# Fitting a minibinder to the strands of a zinc protease

The surface this binder covers belongs to an ATP-dependent zinc protease from Hyphomicrobiales and consists mostly of strands. It mixes nonpolar patches with charged and polar side chains, and an 84-residue minibinder lays its own strands against it. Every structure and every effect on binding described here comes from computation, not measurement.

Target sequence: MRFPKILLAGDPRLVGFSGAGTTAADEPPVVGWREWAALPGLGIARIHAKIDTGAKTSALHANSIEPFERAGAPYVRFDVTGEHEDAPWHEAMVVDQRQVRSSNGSVERRFVIRCELALAGRAWPVEITLTNREKMELPMLIGRQALAGRVLVDAGRSWLCGRPELRDGETGARRSARGSRRKRRRTPS

Starting binder: MLKVKILEFNVVPAYDDDGKPVTFALVHFKSKEDEKKDYNFVFIFDEDGNIRPHIFSHEDEEAVKELKKYKDELEEKVKKLIKQ

Co-folded model of the target and the binder:
């Protein structure tokens, strides 16, 4: 069983957030090389993010990315969870499209959105590219443009800014743990 | 005399909320007075290639005002692309 990497606002599994270190409000906090962040304007309560000083611009993996216009403004709708028909679509205003070279040398054009990033008890606007590549180890990468002047990075640590508290092993259907668990898994070999 | 340099111009097809086609024109540009600073702006064109009223504001409104002096040229380019 894997821990979820993305928790949407209102997810019943999310019951808290704890374990953050203490930082004075006027000093830059220290973050590890990976942290739990939030994108409140997108309804993403917690998301695994790699803190990547080797990247200029932040990136967010999305399974579907569709541009549209609403009331004279350019938007993009996208899906970050991969749960197709039941998953909520996210919407954000498009501010740019950039060419990004992947590690194999090919070039991908990515929409860029601007939204609030919440990290380390602080929140500020950032630009984020959207990509549908499935090779990202974490669903979000936070680059130098977002980090500069905001945080200090401890490359040797993780999760310094806290972790989500999840309901222990529960689903919304609490009754599934009745003594007939079926024992379908095979542990030997 | 124009005070901006257009670095890149891309068009992207899209739809409005009524399902009617629109075109995004995404413009990368520089002000000739501050060559270290890059800017981005998104124009929206209807299916006939006419610019729609734009309610999106950009944090550098003076640079965008200079870019909007290219509006007629951008409309002409978009109309040619839509007809192809």
């Amino acid at each position: 069983m894997r821990f979820p990497k993305i928790l949407l606002a209102g997810d019943p599994r999310l019951v808290g957030f704890s374990g953050a270190g203490t930082t004075a409000a006027d000093e830059p906090p220290v973050v590890g090389w990976r942290e739990w962040a939030a994108l409140p304007g997108l309804g993403i309560a917690r998301i695994h993010a790699k803190i990547d000083t080797g990247a200029k611009t932040s990136a967010l993996h999305a399974n579907s990315i569709e541009p549209f216009e609403r009331a004279g403004a350019p938007y993009v709708r996208f899906d970050v969870t991969g749960e197709h028909e039941d998953a909520p679509w996210h919407e954000a205003m498009v501010v740019d499209q950039r060419q990004v070279r992947s590690s194999n040398g090919s070039v991908e054009r990515r929409f860029v959105i601007r939204c609030e990033l919440a990290l380390a008890g602080r929140a500020w606007p950032v630009e984020i590219t959207l990509t549908n590549r499935e090779k990202m180890e974490l669903p979000m990468l936070i680059g130098r443009q977002a980090l500069a002047g905001r945080v200090l990075v401890d490359a040797g640590r993780s999760w310094l800014c806290g972790r989500p508290e999840l309901r222990d092993g529960e689903t919304g259907a609490r009754r599934s743990a009745r003594g007939s668990r079926r024992k379908r898994r095979r542990t030997p070999s | 005399m124009l005070k901006v340099k257009i670095l890149e111009f891309n068009v992207v097809p899209a739809y409005d909320d009524d399902g009617k086609p629109v075109t995004f024109a995404l413009v990368h540009f520089k002000s000739k007075e501050d060559e270290k600073k890059d800017y981005n702006f998104v124009f929206i064109f209807d299916e006939d290639g006419n610019i729609r009223p734009h309610i999106f504001s950009h944090e550098d409104e003076e640079a965008v005002k200079e870019l909007k002096k290219y509006k007629d040229e951008l409309e002409e380019k978009v109309k040619k692309l839509i007809k192809q």

Each variant makes one or two replacements in the binder and is compared with the template, the best design up to that point.

## Around the target's E69 and P74

Binder D16 rests against target E69, putting two negative charges close together. Does removing one with D16->N help? The replacement is predicted to be harmless, but no better. N16 still touches E69, and binder H54 now reaches target P74. The repulsion probably costs little.

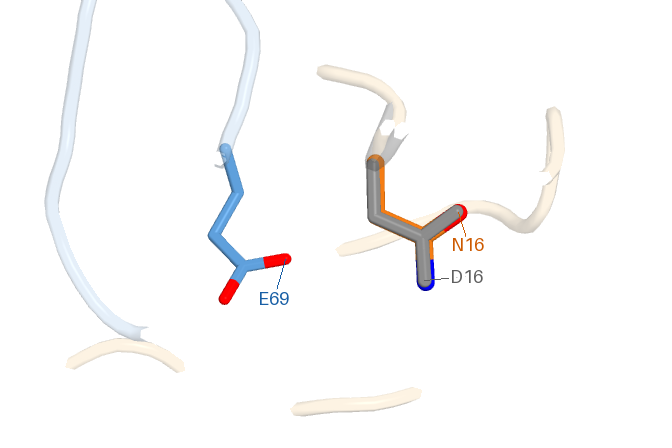
D16->N beside target E69, with the old side chain in gray, the new one in orange and the target in blue. Here and below, any dashes link polar atoms that lie close in one sampled model; a bond that most other predictions lack is treated as absent in the text.

What if the same aspartate beside target E69 turns nonpolar, through D16->L? This variant ranks far worse, and its position on the target becomes uncertain. Since asparagine is tolerated, the likely problem is leucine's greasy, branched side chain rather than the lost charge.

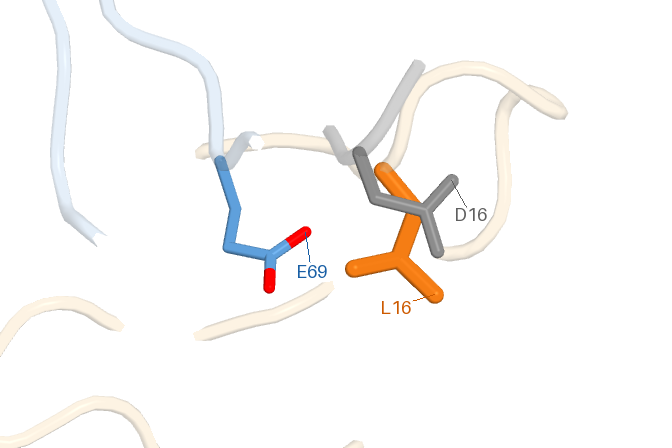
D16->L with target E69.

Binder Y15 forms a backbone-to-backbone hydrogen bond with target E69, while binder P53 only grazes target G72. What do Y15->R and P53->T do together? The ranking hardly moves. R15 keeps the bond, plausibly because it needs no particular side chain. T53 settles against G72, and binder D16 loses its direct touch on E69.

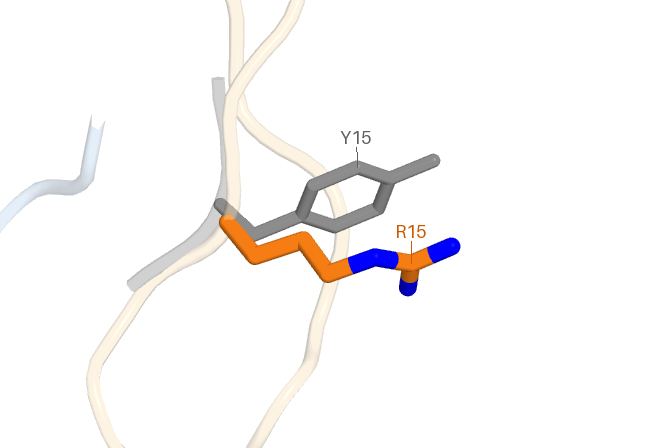
Y15->R, with no target residue near enough to draw.

How about Y15->K, at that same backbone bond, paired with V42->I, where the binder's valine touches target P74? The pair is computed to be favorable and becomes the template. K15 preserves the bond, and I42 reaches target V94 as well as P74. Isoleucine's extra carbon may fill this nonpolar patch better, although neither replacement is tested alone.

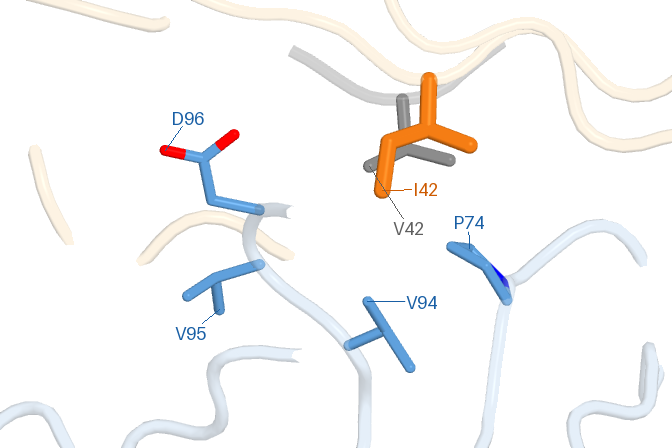
V42->I with target P74, V94, V95 and D96.

The ring of binder F24 spreads over target P67, F68, E69 and P74. Can F24->I stand in for it? The swap is predicted to be harmless. I24 retains only P74, but binder V12 picks up P67, which may partly compensate. The template keeps F24.

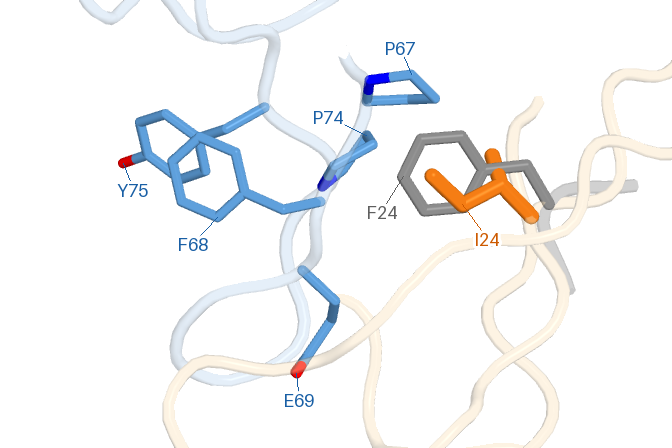
F24->I with target P67, F68, E69, P74 and Y75.

Back at binder D16, against target E69, how does D16->P fare? It is predicted to be very harmful, leaving no reliable placement of the binder. Proline restricts the backbone and lacks an amide hydrogen, which could disturb this end of the strand. Both nonpolar substitutes suffer here, suggesting a need for a small polar residue.

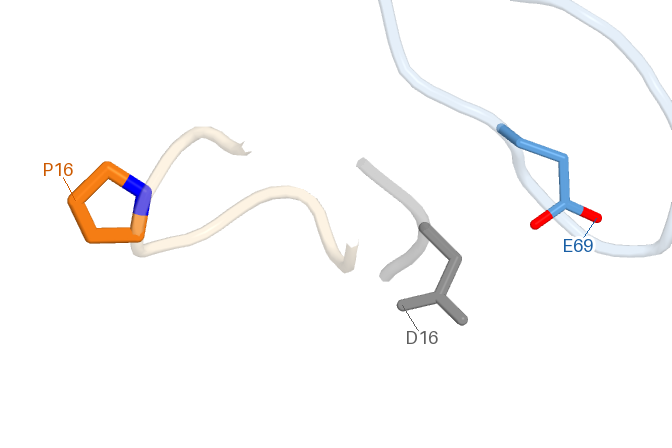
D16->P with target E69, the variant overlaid on the earlier design's pose.

## Around the target's Q97

In the template, binder L26 touches just target Q97. What happens with the larger L26->F? The variant ranks better and takes over as the template. F26 lies against target V94, D96, Q97 and F111, and binder I42 gains target V95. The broad ring probably covers surface that leucine leaves open.

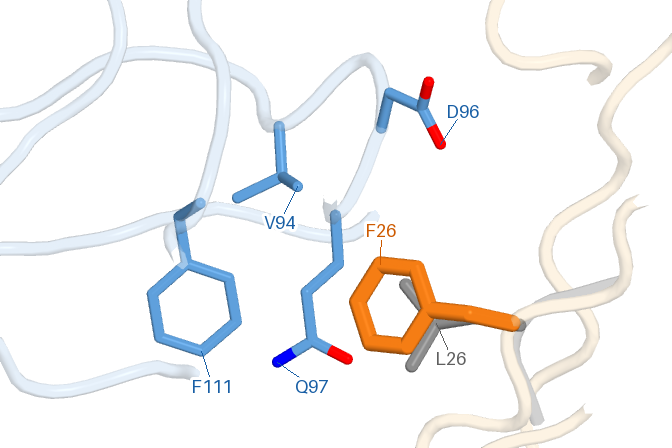
L26->F with target V94, D96, Q97 and F111.

## The target's arginines and the binder's loops

Binder D17 makes a backbone hydrogen bond with target E69 and leans on target R70, forming a salt bridge. Does the longer D17->E matter? The computed effect is neutral. E17 loses the backbone bond but keeps both interactions with R70, so the retained charge may be enough.

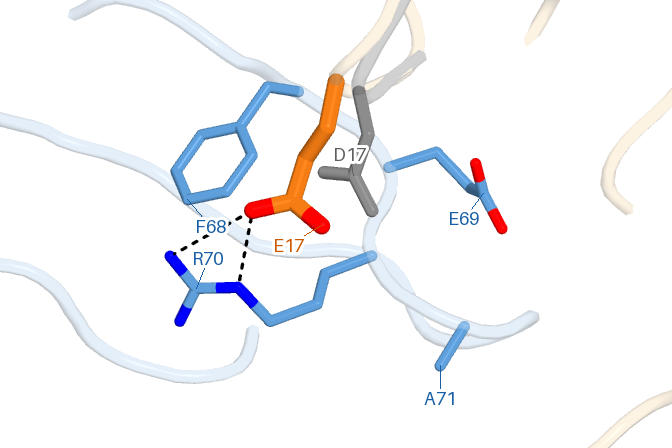
D17->E with target F68, E69, R70 and A71.

Binder E8 touches and hydrogen-bonds to target Q99, and forms a salt bridge with target R109. Can the shorter E8->D manage? It ranks about level with the template. D8 sits less snugly against Q99 but keeps the hydrogen bond and salt bridge, suggesting that either acid can reach.

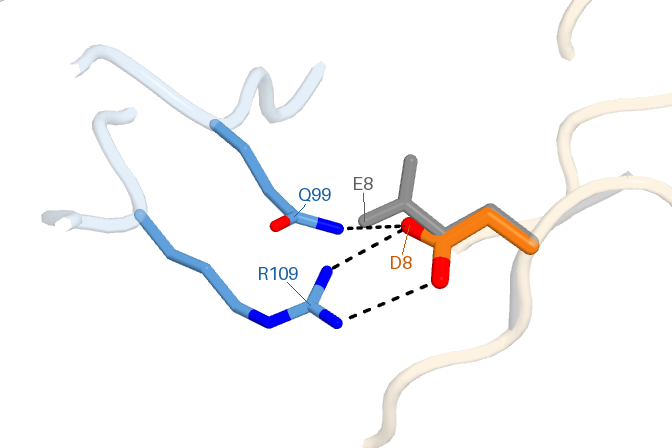
E8->D with target Q99 and R109.

Binder F56 sits in a loop without lasting contact with the target. Will F56->L register? It is predicted to be harmless. L56 also stays clear of the target, which likely explains the indifference.

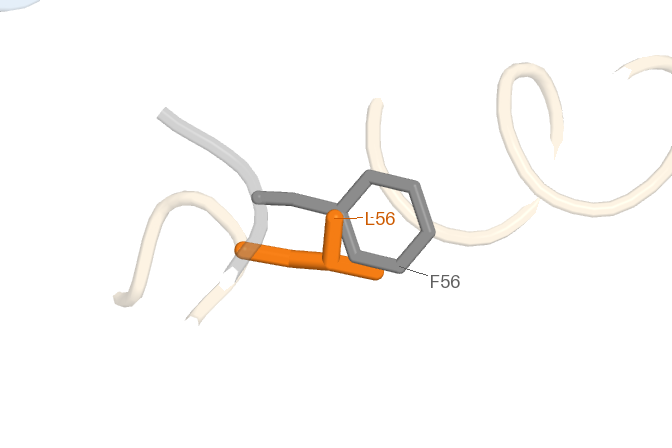
F56->L, with no target residue within drawing range.

## Beside the target's V95 and D96

Binder N40 hydrogen-bonds to the backbone of target V95 and rests on target D96. What does N40->S do? The ranking stays about the same. S40 merely brushes both residues, so the hydrogen bond appears dispensable.

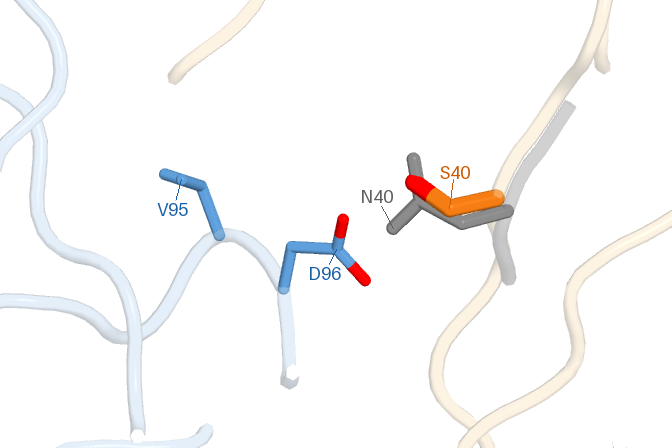
N40->S with target V95 and D96.

And if that asparagine, bonded to target V95 and touching D96, grows through N40->F? This is computed to be unfavorable. F40 still touches D96 but lacks the bond. Elsewhere, binder E8 and H28 lose their close fit against target Q99 and D96, respectively, and binder E59 loses its salt bridge to target R114. Because serine gives up the same hydrogen bond without penalty, the ring's bulk is the likelier cause.

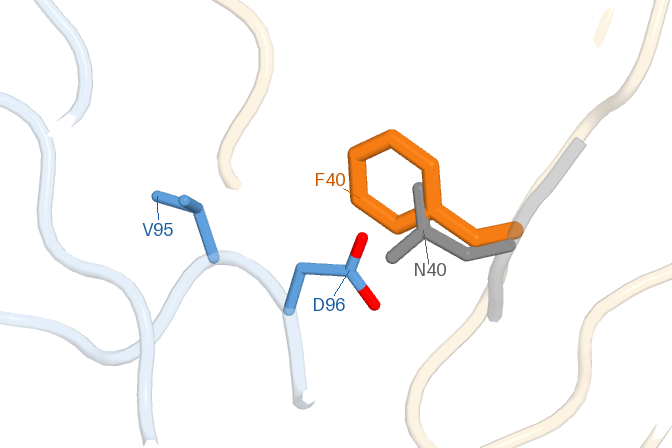
N40->F with target V95 and D96.

## Along the target's P67 to R70

Binder D17 engages target E69 and R70, whereas binder H58 has no persistent target partner. Does D17->E behave differently alongside H58->K? This pair too is predicted to be harmless. E17 again keeps its hold on R70 while dropping the backbone bond, and K58 finds no steady partner.

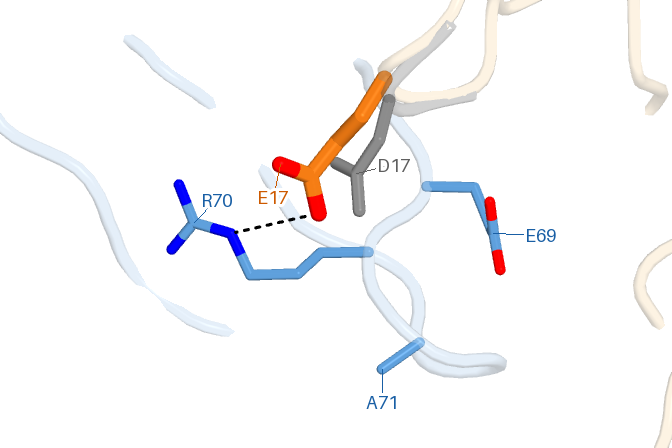
D17->E with target E69, R70 and A71.

Binder V22 only skims target E69. Is a hydroxyl, supplied by V22->S, useful there? The variant ranks much like the template. S22 hydrogen-bonds to E69, and binder D16 no longer sits close to that charge. However, binder D17 fits less closely against target R70, and the salt bridge from binder E59 to target R114 disappears. Gains and losses may cancel.

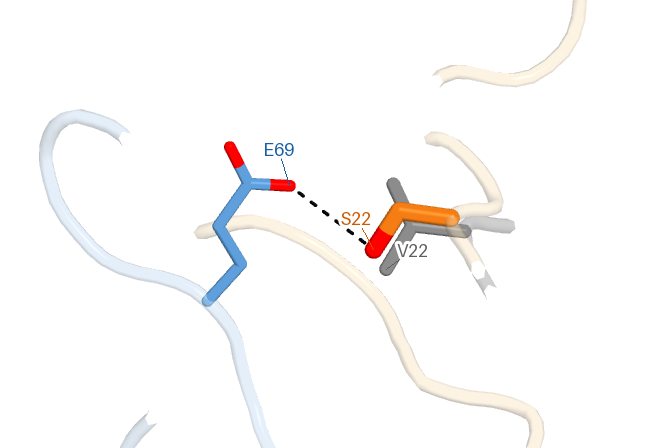
V22->S with target E69.

Binder F24 covers target P67, F68, E69 and P74, and binder F26 covers target V94, D96, Q97 and F111. What comes of F24->Y with F26->L? The combination ranks far worse. Y24 trades E69 for F111 and hydrogen-bonds to the backbones of target F68 and Y75, while L26 retains only Q97. Binder H28 and N40 lose their bonds to the target's backbone, and binder E8 loosens against target Q99. Undoing the earlier gain at position 26 probably contributes, but tyrosine's share cannot be separated.

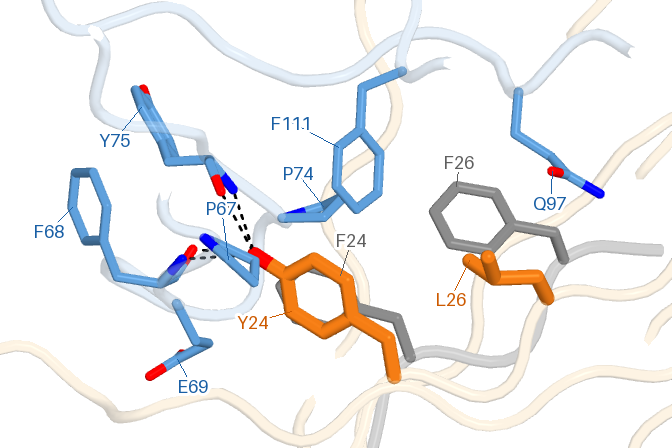
F24->Y and F26->L with target P67, F68, E69, P74, Y75, Q97 and F111.

## The whole interface

The best design carries Y15->K, V42->I and L26->F. It ranks far better than the starting binder, and its interface is predicted with confidence.

Final binder: MLKVKILEFNVVPAKDDDGKPVTFAFVHFKSKEDEKKDYNFIFIFDEDGNIRPHIFSHEDEEAVKELKKYKDELEEKVKKLIKQ

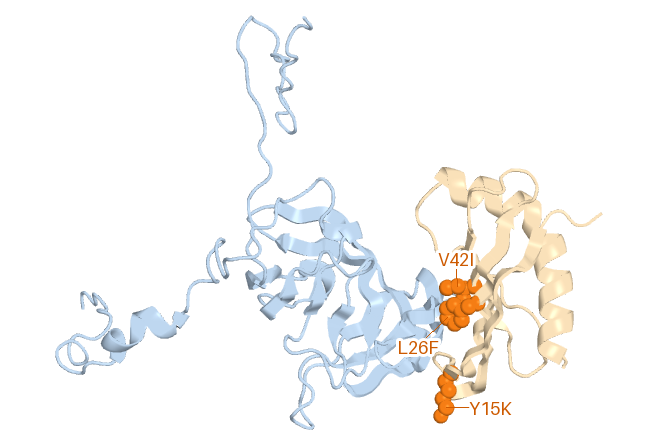
The final complex, with the target in pale blue, the binder in pale orange and side chains that differ from the start as orange spheres.

The predictions favor broad nonpolar coverage around target V94, F111 and P74. The clearest preference is phenylalanine at binder position 26. Isoleucine at 42 is supported only together with lysine at 15, which keeps the backbone pairing with target E69. Position 24 covers target P74 with either phenylalanine or isoleucine.

Around this core, either acid serves at binder positions 8 and 17, facing target R109 and R70. Positions 16 and 40 appear to suit small polar side chains. The predictions argue against leucine or proline at 16, phenylalanine at 40, and tyrosine at 24 combined with leucine at 26.